The antibody Fv examined here covers a surface of a bacterial DUF4258 domain-containing protein that runs from the end of a helix along an acidic strand, with neighbouring strands and loops at its margins. All structures, and all effects on binding, are computed predictions rather than measurements.

Target sequence: MNCKEIAFSRHAVQRMFERGISRDAVVSTLSAGEVIDEYPTDQPYPSVLMLGWFDGQPLHLVAAKDAISDHCIVITVYIPKVDQWMEGFRKRNLP

Starting design: VH: EVQLLESGGGLVQPGGSLRLSCAASGFTFSDYAMSWVRQAPGKGLEWVSSILRSGVYTYYADSVKGRFTISRDNSKNTLYLQMNSLRAEDTAVYYCARAIDVGTASALGMEVWGQGTTVTVSS VL: QAVLTQPASLSASPGASASLTCTLRSGLSVGNYPIYWYQQKPGSPPQYLLRYQPDSDKQQGSGVPSRFSGSKDASANAGILLISGLQSEDEADYYCMIQHNQNNVFGGGTKLTVL

Structure prediction before any mutation:
């Protein structure tokens, strides 16, 4: 995402602390990451799932952007698990 | 057989408009992100725009932002590019491309390409 | 400051290997970007070859021979397309691509000549 400002939800900050995910990894994923899914009904803004790579590790984050202000909101972050994601971490395993 | 067929190219004066279409077949169109990529005569590839599966998220190269609008009609398996305020530097072959197949959560790559449609902007 | 830089041309002999580089500009780290590679022959649309981000994120395009492979040179901040066992049909233009700030960005392309 090309963001003028980046805000972190309380949930995202808590996940970053619990999982040892640095602000640099999140900022890198916003700029270098790929959008791999969309959540068009998310509130207050539609959001996307992004995949990034930092220090050889995959990172997922859910972010929304106010298209008018170009302000970005990081809603949550996590390290994708192999029991939930296919190799490459772009596609969910089917139930 | 997976196919993408572009149409709607032609000759137009600077400041004019064109609408490109890309008809898709042989795959579930609504599962894939789609892109437009252009190539000016004798030049390299330039990404123009992408649209995600639902059509809610769209992305544009800085060179076309505010002038071009990407859209899709999943019921018709068709991708569109509305091009307004055309300039001489928009002269190119325009390719329609489908994202790399990684299942239902598609990434923005370009695995399947159409044959292209030519847009010429000259006075 | 181009985001991606590729040499304009490269020549190699049939049966040899060619190593095509795609250098990211200063301030970007190649380790953070999957590198996409495309082949284009004259008069034809591009063809997807492969994506490379080591280990858990590499992918070969449908029908692309295994003699095409990707790697990265971190010290040069570059993605690399290796073509081994060069054949005359490998003569083409080759483009690298990354996604940066939601923009898909192509390199300028390398014309590979097989002599």
């Amino acid at each position: 995402m090309n963001c003028k400002e980046i805000a972190f939800s309380r949930h995202a900050v808590q996940r970053m602390f619990e999982r040892g995910i640095s602000r640099d990894a999140v900022v890198s994923t916003l700029s270098a990451g790929e959008v791999i899914d969309e959540y068009p009904t998310d509130q207050p803004y539609p959001s996307v799932l992004m995949l990034g790579w930092f220090d050889g590790q995959p990172l997922h984050l859910v972010a929304a952007k106010d298209a008018i202000s170009d302000h970005c909101i990081v809603i949550t972050v996590y390290i994708p698990k192999v029991d939930q994601w296919m190799e490459g971490f772009r596609k969910r395993n089917l139930p | 057989e997976v196919q993408l067929l572009e149409s709607g190219g032609g000759l137009v004066q600077p400041g004019g408009s064109l609408r490109l279409s890309c008809a898709a077949s042989g795959f579930t169109f609504s599962d894939y992100a789609m892109s437009w990529v252009r190539q000016a005569p004798g030049k390299g590839l330039e990404w123009v725009s992408s649209i995600l599966r639902s059509g809610v998220y769209t992305y544009y190269a800085d060179s076309v932002k505010g002038r071009f609008t990407i859209s899709r009609d999943n019921s018709k398996n068709t991708l569109y590019l509305q091009m307004n305020s055309l300039r001489a530097e928009d002269t190119a072959v325009y390719y329609c491309a489908r994202a790399i197949d990684v299942g239902t959560a598609s990434a923005l790559g370009m695995e399947v390409w159409g044959q292209g449609t030519t847009v010429t902007v000259s006075s | 400051q181009a985001v991606l830089t590729q040499p304009a041309s490269l020549s190699a002999s049939p049966g040899a290997s060619a190593s095509l580089t795609c250098t990211l500009r200063s301030g970007l780290s190649v380790g953070n970007y999957p590198i996409y590679w495309y082949q284009q022959k004259p008069g034809s649309p591009p063809q997807y070859l492969l994506r490379y981000q080591p280990d858990s994120d590499k992918q070969q395009g449908s029908g692309v021979p295994s003699r095409f492979s990707g790697s990265k040179d971190a010290s040069a901040n570059a993605g690399i397309l290796l073509i081994s066992g060069l054949q005359s049909e490998d003569e083409a233009d080759y483009y690298c691509m990354i996604q940066h700030n939601q923009n898909n960005v192509f390199g300028g392309g390398t014309k590979l000549t097989v002599l």

Numbering is sequential along each chain. Binder residues are labelled heavy or light, and unlabelled residues belong to the target. Initially, heavy CDR-H2 meets D37 and E38, while the light chain reaches the N-terminus, the helix end, E34, W53 and R90. Each variant is built on, and compared with, the incumbent, the best design so far.

The first variant changes V to I at heavy position 56, where valine rests against P40 and P46. It scores level with the starting design, which remains the incumbent. Isoleucine keeps only the P40 contact, so its extra carbon appears to add little.

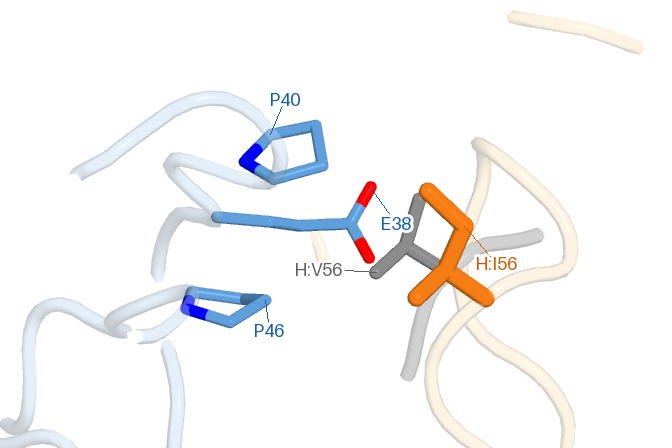
V to I at heavy 56, with the old side chain gray, the new one orange, and target E38, P40 and P46 blue. In every panel, a dashed line is a polar contact in that particular model; the text goes by what most predictions agree on, which may be fewer bonds.

In CDR-H3, V to G at heavy position 102 removes a side chain that only grazes K91. The result is a predicted gain, and this variant becomes the incumbent. Glycine is just as marginal to K91, so the contacts do not explain the gain, although greater backbone freedom might.

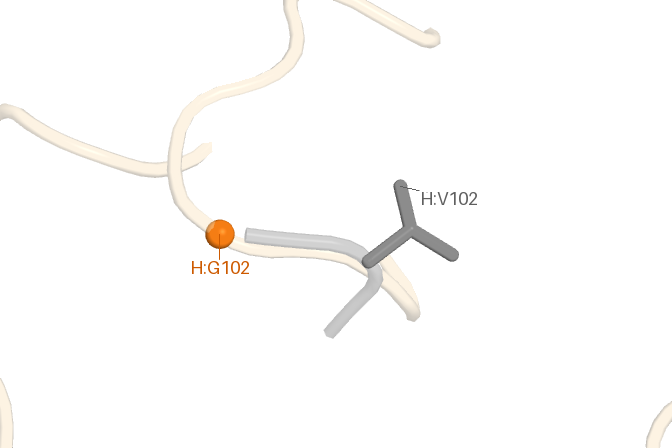
V to G at heavy 102, with the old binder superposed on the new pose and no target residue near enough to draw.

T to V at heavy position 104 replaces a threonine in faint contact with I36 and R90. The prediction is essentially unchanged, and threonine stays. Valine sits more closely against I36 and K91, but this packing may merely offset the missing hydroxyl.

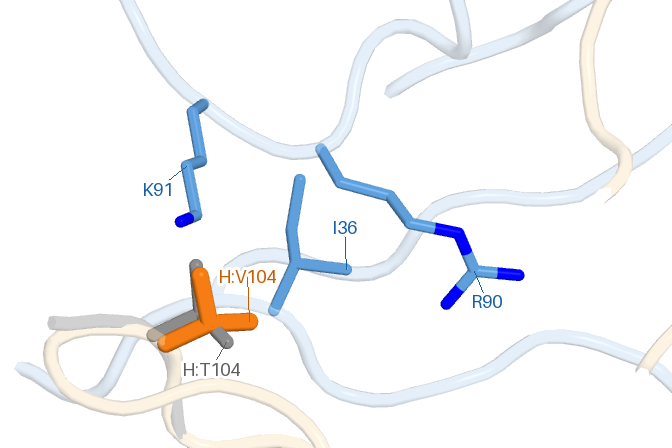
T to V at heavy 104, beside target I36, R90 and K91.

The next variant pairs L to Y at heavy position 52, which leans on E38, with G to D at heavy position 102, near K91. A large predicted loss follows, and both are discarded. Tyrosine adds contact with V35 and aspartate makes a backbone hydrogen bond to K91, but heavy Y57 loses its contacts with E38, P40 and the S47 backbone. The new ring may displace heavy Y57, although neither substitution is tested alone.

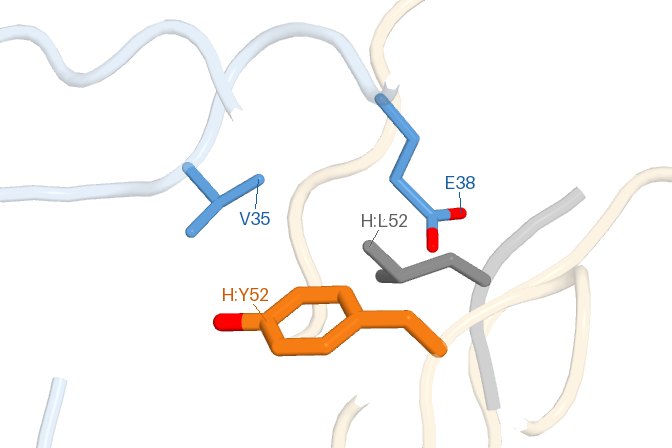
L to Y at heavy 52, beside target V35 and E38.

Q to Y at light position 99 alters a CDR-L3 residue lying against E34. This variant scores below the incumbent and is dropped. Tyrosine touches G33 as well as E34, while light N101 loses its packing against S31, suggesting that the ring disturbs the loop's fit.

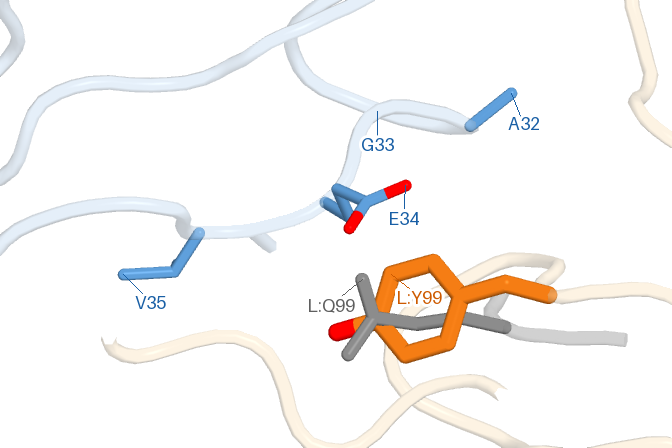
Q to Y at light 99, beside target A32, G33, E34 and V35.

L to F at heavy position 52, against E38, is combined with N to I at light position 32, which hydrogen-bonds to S28. The pair is predicted to be neutral and is not retained. Phenylalanine contacts V35 instead of E38, isoleucine lies against S28 and A32, and light Y36 loses its hydrogen bond to E34. New nonpolar contact may balance the lost polar bonds.

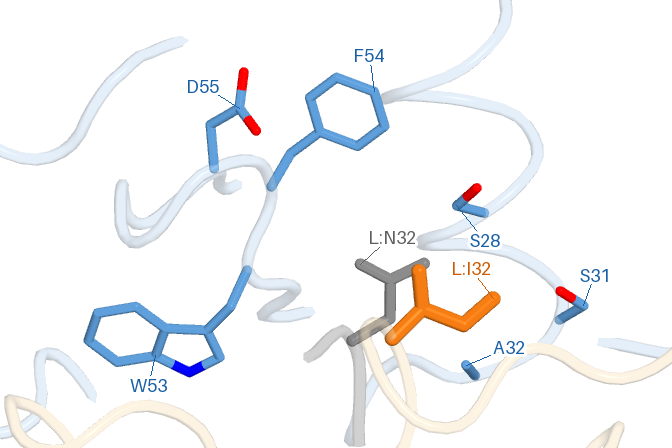
N to I at light 32, with target S28, A32 and W53 among its neighbours.

Another variant changes R to N at light position 51, a framework residue pressed against the like-charged R90, and Q to L at light position 99, against E34. Together they are predicted to destabilize the complex, so the incumbent stands. Asparagine makes no lasting contact, while leucine still touches E34. Heavy S106 gains a hydrogen bond to E34, but light Y36 loses its own, and heavy R53 and heavy S54 lose backbone bonds to E38. These losses may outweigh any relief of charge repulsion.

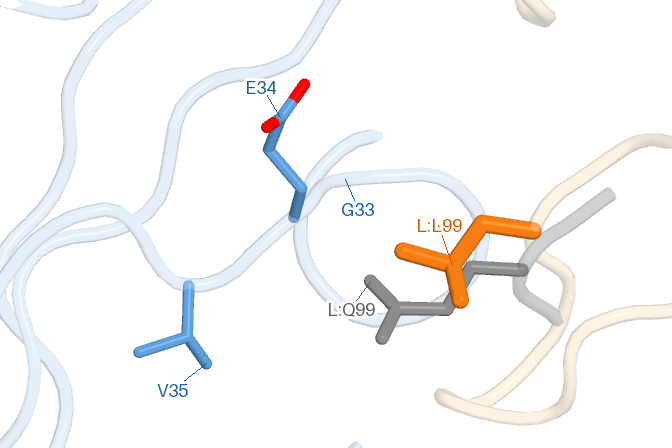
Q to L at light 99, beside target G33, E34 and V35.

D to R at heavy position 101 reverses the charge of a residue touching K91. The outcome is a predicted loss, and aspartate is kept. Arginine places positive charge near K91, and light-chain contacts with E34, G88 and R90 disappear. Repulsion from this basic target loop is the likely cause.

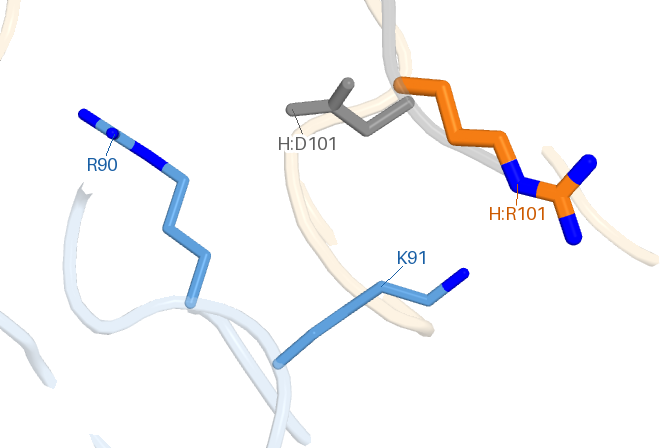
D to R at heavy 101, beside target R90 and K91.

L to K at heavy position 52, against E38, accompanies A to M at heavy position 105, against D37 and E38. The variant scores far below the incumbent and is set aside. Lysine hydrogen-bonds to the V35 backbone and methionine pairs its backbone with I36, yet heavy R53 and heavy S54 lose their backbone bonds to E38. One or both longer side chains may push CDR-H2 out of position.

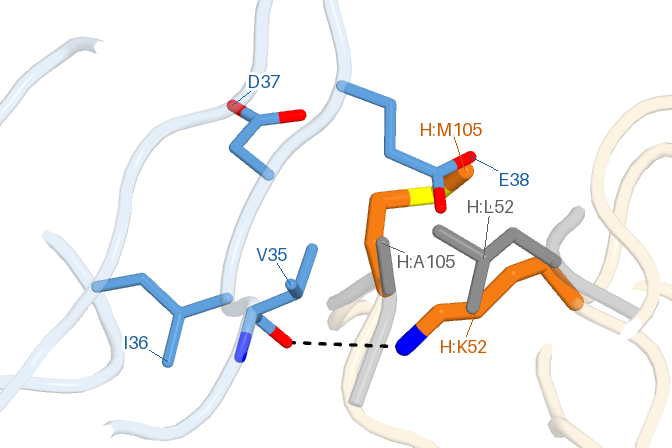
A to M at heavy 105 and L to K at heavy 52, along target V35 to E38.

T to D at heavy position 104 introduces an acid where threonine skims I36 and R90. It scores on a par with the incumbent, which is retained. Aspartate only brushes K91 and forms no salt bridge, which may be why its charge brings no benefit.

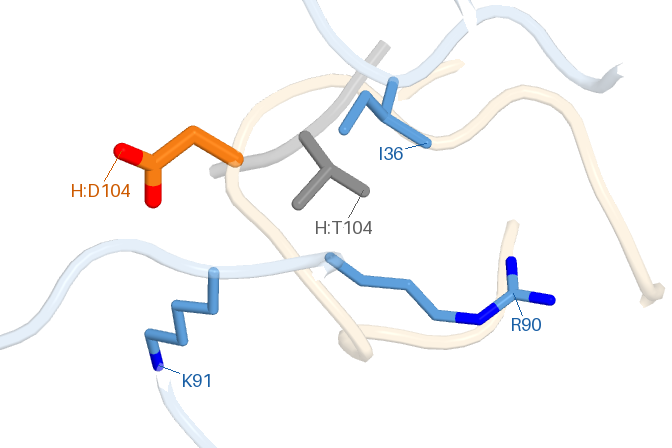
T to D at heavy 104, beside target I36, R90 and K91.

A to S at heavy position 107, at the fringe of V35, comes with Q to N at light position 102, which rests on M1. The pair is predicted to stabilize the complex, and both are carried forward. Serine remains peripheral, whereas asparagine adds a hydrogen bond to the M1 backbone and light Q99 gains one to E34. The shorter amide may suit the N-terminus, but the two contributions cannot be separated.

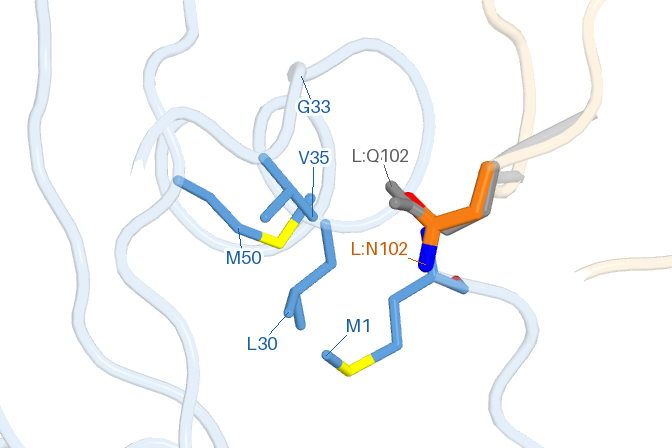
Q to N at light 102, with target M1, G33 and V35 among its neighbours.

L to A at heavy position 108 trims a residue with no persistent target contact. This variant scores above the incumbent and replaces it. Alanine now touches E34, heavy L52 and heavy A105 reach V35, and heavy T104 hydrogen-bonds to the I36 backbone, although the contacts lost include a salt bridge from heavy R53 to E38. Removing bulk plausibly lets CDR-H3 settle along the strand.

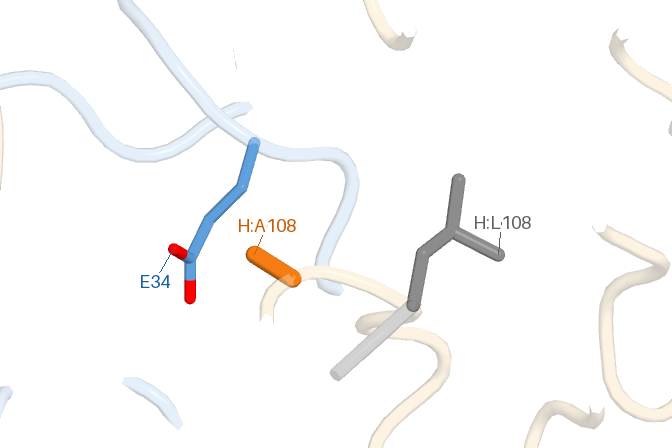
L to A at heavy 108, beside target E34.

N to S at light position 32 changes the hydrogen-bond partner of S28, while D to T at light position 57 replaces a residue that touches W53 and forms a salt bridge with R90. No clear change is predicted, and neither is adopted. Serine preserves the S28 bond, but threonine merely grazes E87. A new hydrogen bond from light Q53 to R90 and further CDR-L2 packing against W53 may compensate.

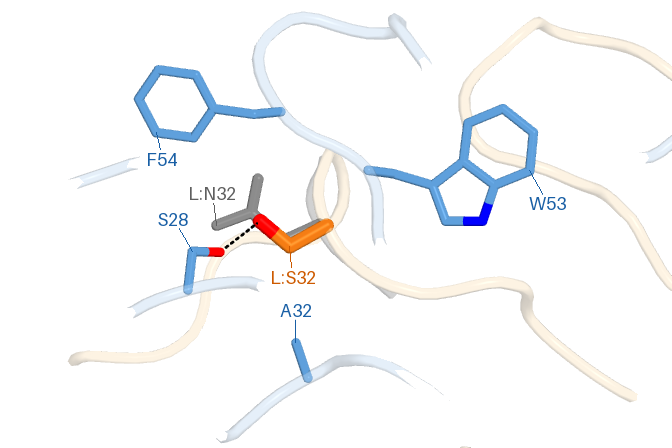
N to S at light 32, beside target S28, A32, W53 and F54.

N to G at light position 101 alters a residue that contacts M1, N2 and S31 and pairs its backbone with S31. The predicted loss is large, and asparagine stays. Glycine has only glancing contact with S31 and G33, and the backbone bond is gone. The side chain probably both supplies packing and holds the backbone in register.

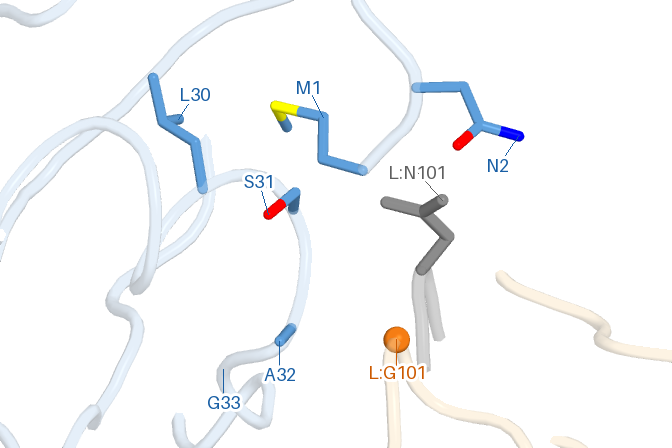
N to G at light 101, beside target M1, N2 and L30 to G33.

Q to R at light position 99 replaces a glutamine that now lies loosely along S31 to V35. It is predicted to destabilize the complex strongly and is rejected. Arginine touches E34 without forming a salt bridge, while heavy T104 loses its bond to I36 and light N101 its contact with N2. As with tyrosine, added bulk seems to unsettle the surrounding loops.

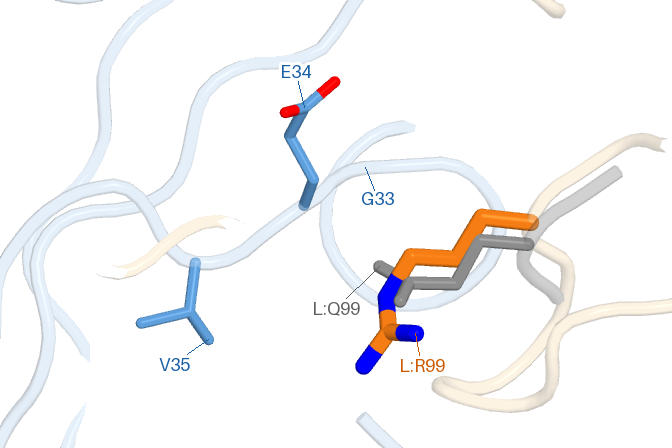
Q to R at light 99, beside target G33, E34 and V35.

H to L at light position 100 exchanges a residue that scarcely reaches S31. The variant ties with the incumbent, which is kept. Leucine is equally remote, suggesting that neither side chain contributes much to the interface.

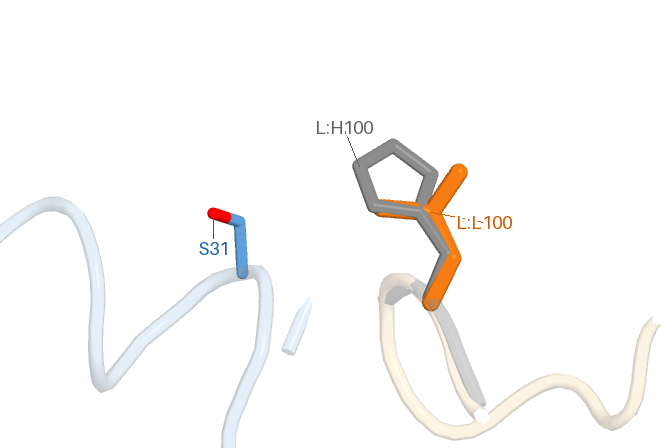
H to L at light 100, beside target S31.

The best design overall therefore carries V to G at heavy position 102, A to S at heavy position 107, L to A at heavy position 108, and Q to N at light position 102. It scores far above the starting design, and its interface is predicted with confidence.

Final design: VH: EVQLLESGGGLVQPGGSLRLSCAASGFTFSDYAMSWVRQAPGKGLEWVSSILRSGVYTYYADSVKGRFTISRDNSKNTLYLQMNSLRAEDTAVYYCARAIDGGTASSAGMEVWGQGTTVTVSS VL: QAVLTQPASLSASPGASASLTCTLRSGLSVGNYPIYWYQQKPGSPPQYLLRYQPDSDKQQGSGVPSRFSGSKDASANAGILLISGLQSEDEADYYCMIQHNNNNVFGGGTKLTVL

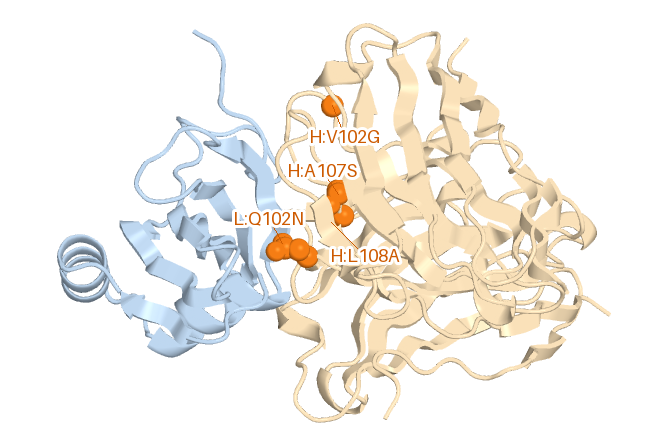
The final complex, with the target pale blue, the binder pale orange, and side chains that differ from the start as orange spheres.

The predictions favor a binder that follows the strand from E34 to E38 closely enough to form backbone hydrogen bonds, here through heavy positions 53, 54 and 104 to 106. Small residues at heavy positions 102 and 108 appear to support this fit. Heavy Y57 supplies an aromatic ring against E38, P40, P46 and V48, while asparagines at light positions 101 and 102 engage the helix end and N-terminus. The basic loop bearing R90 and K91 favors aspartate over arginine at heavy position 101.

The predictions disfavor removing the side chain of light N101, placing tyrosine or arginine at light position 99, and combining lysine at heavy position 52 with methionine at heavy position 105. Neither attempt to bring positive charge to the acidic strand yields a predicted gain. In these models, the surface is better served by compact side chains that preserve backbone pairing.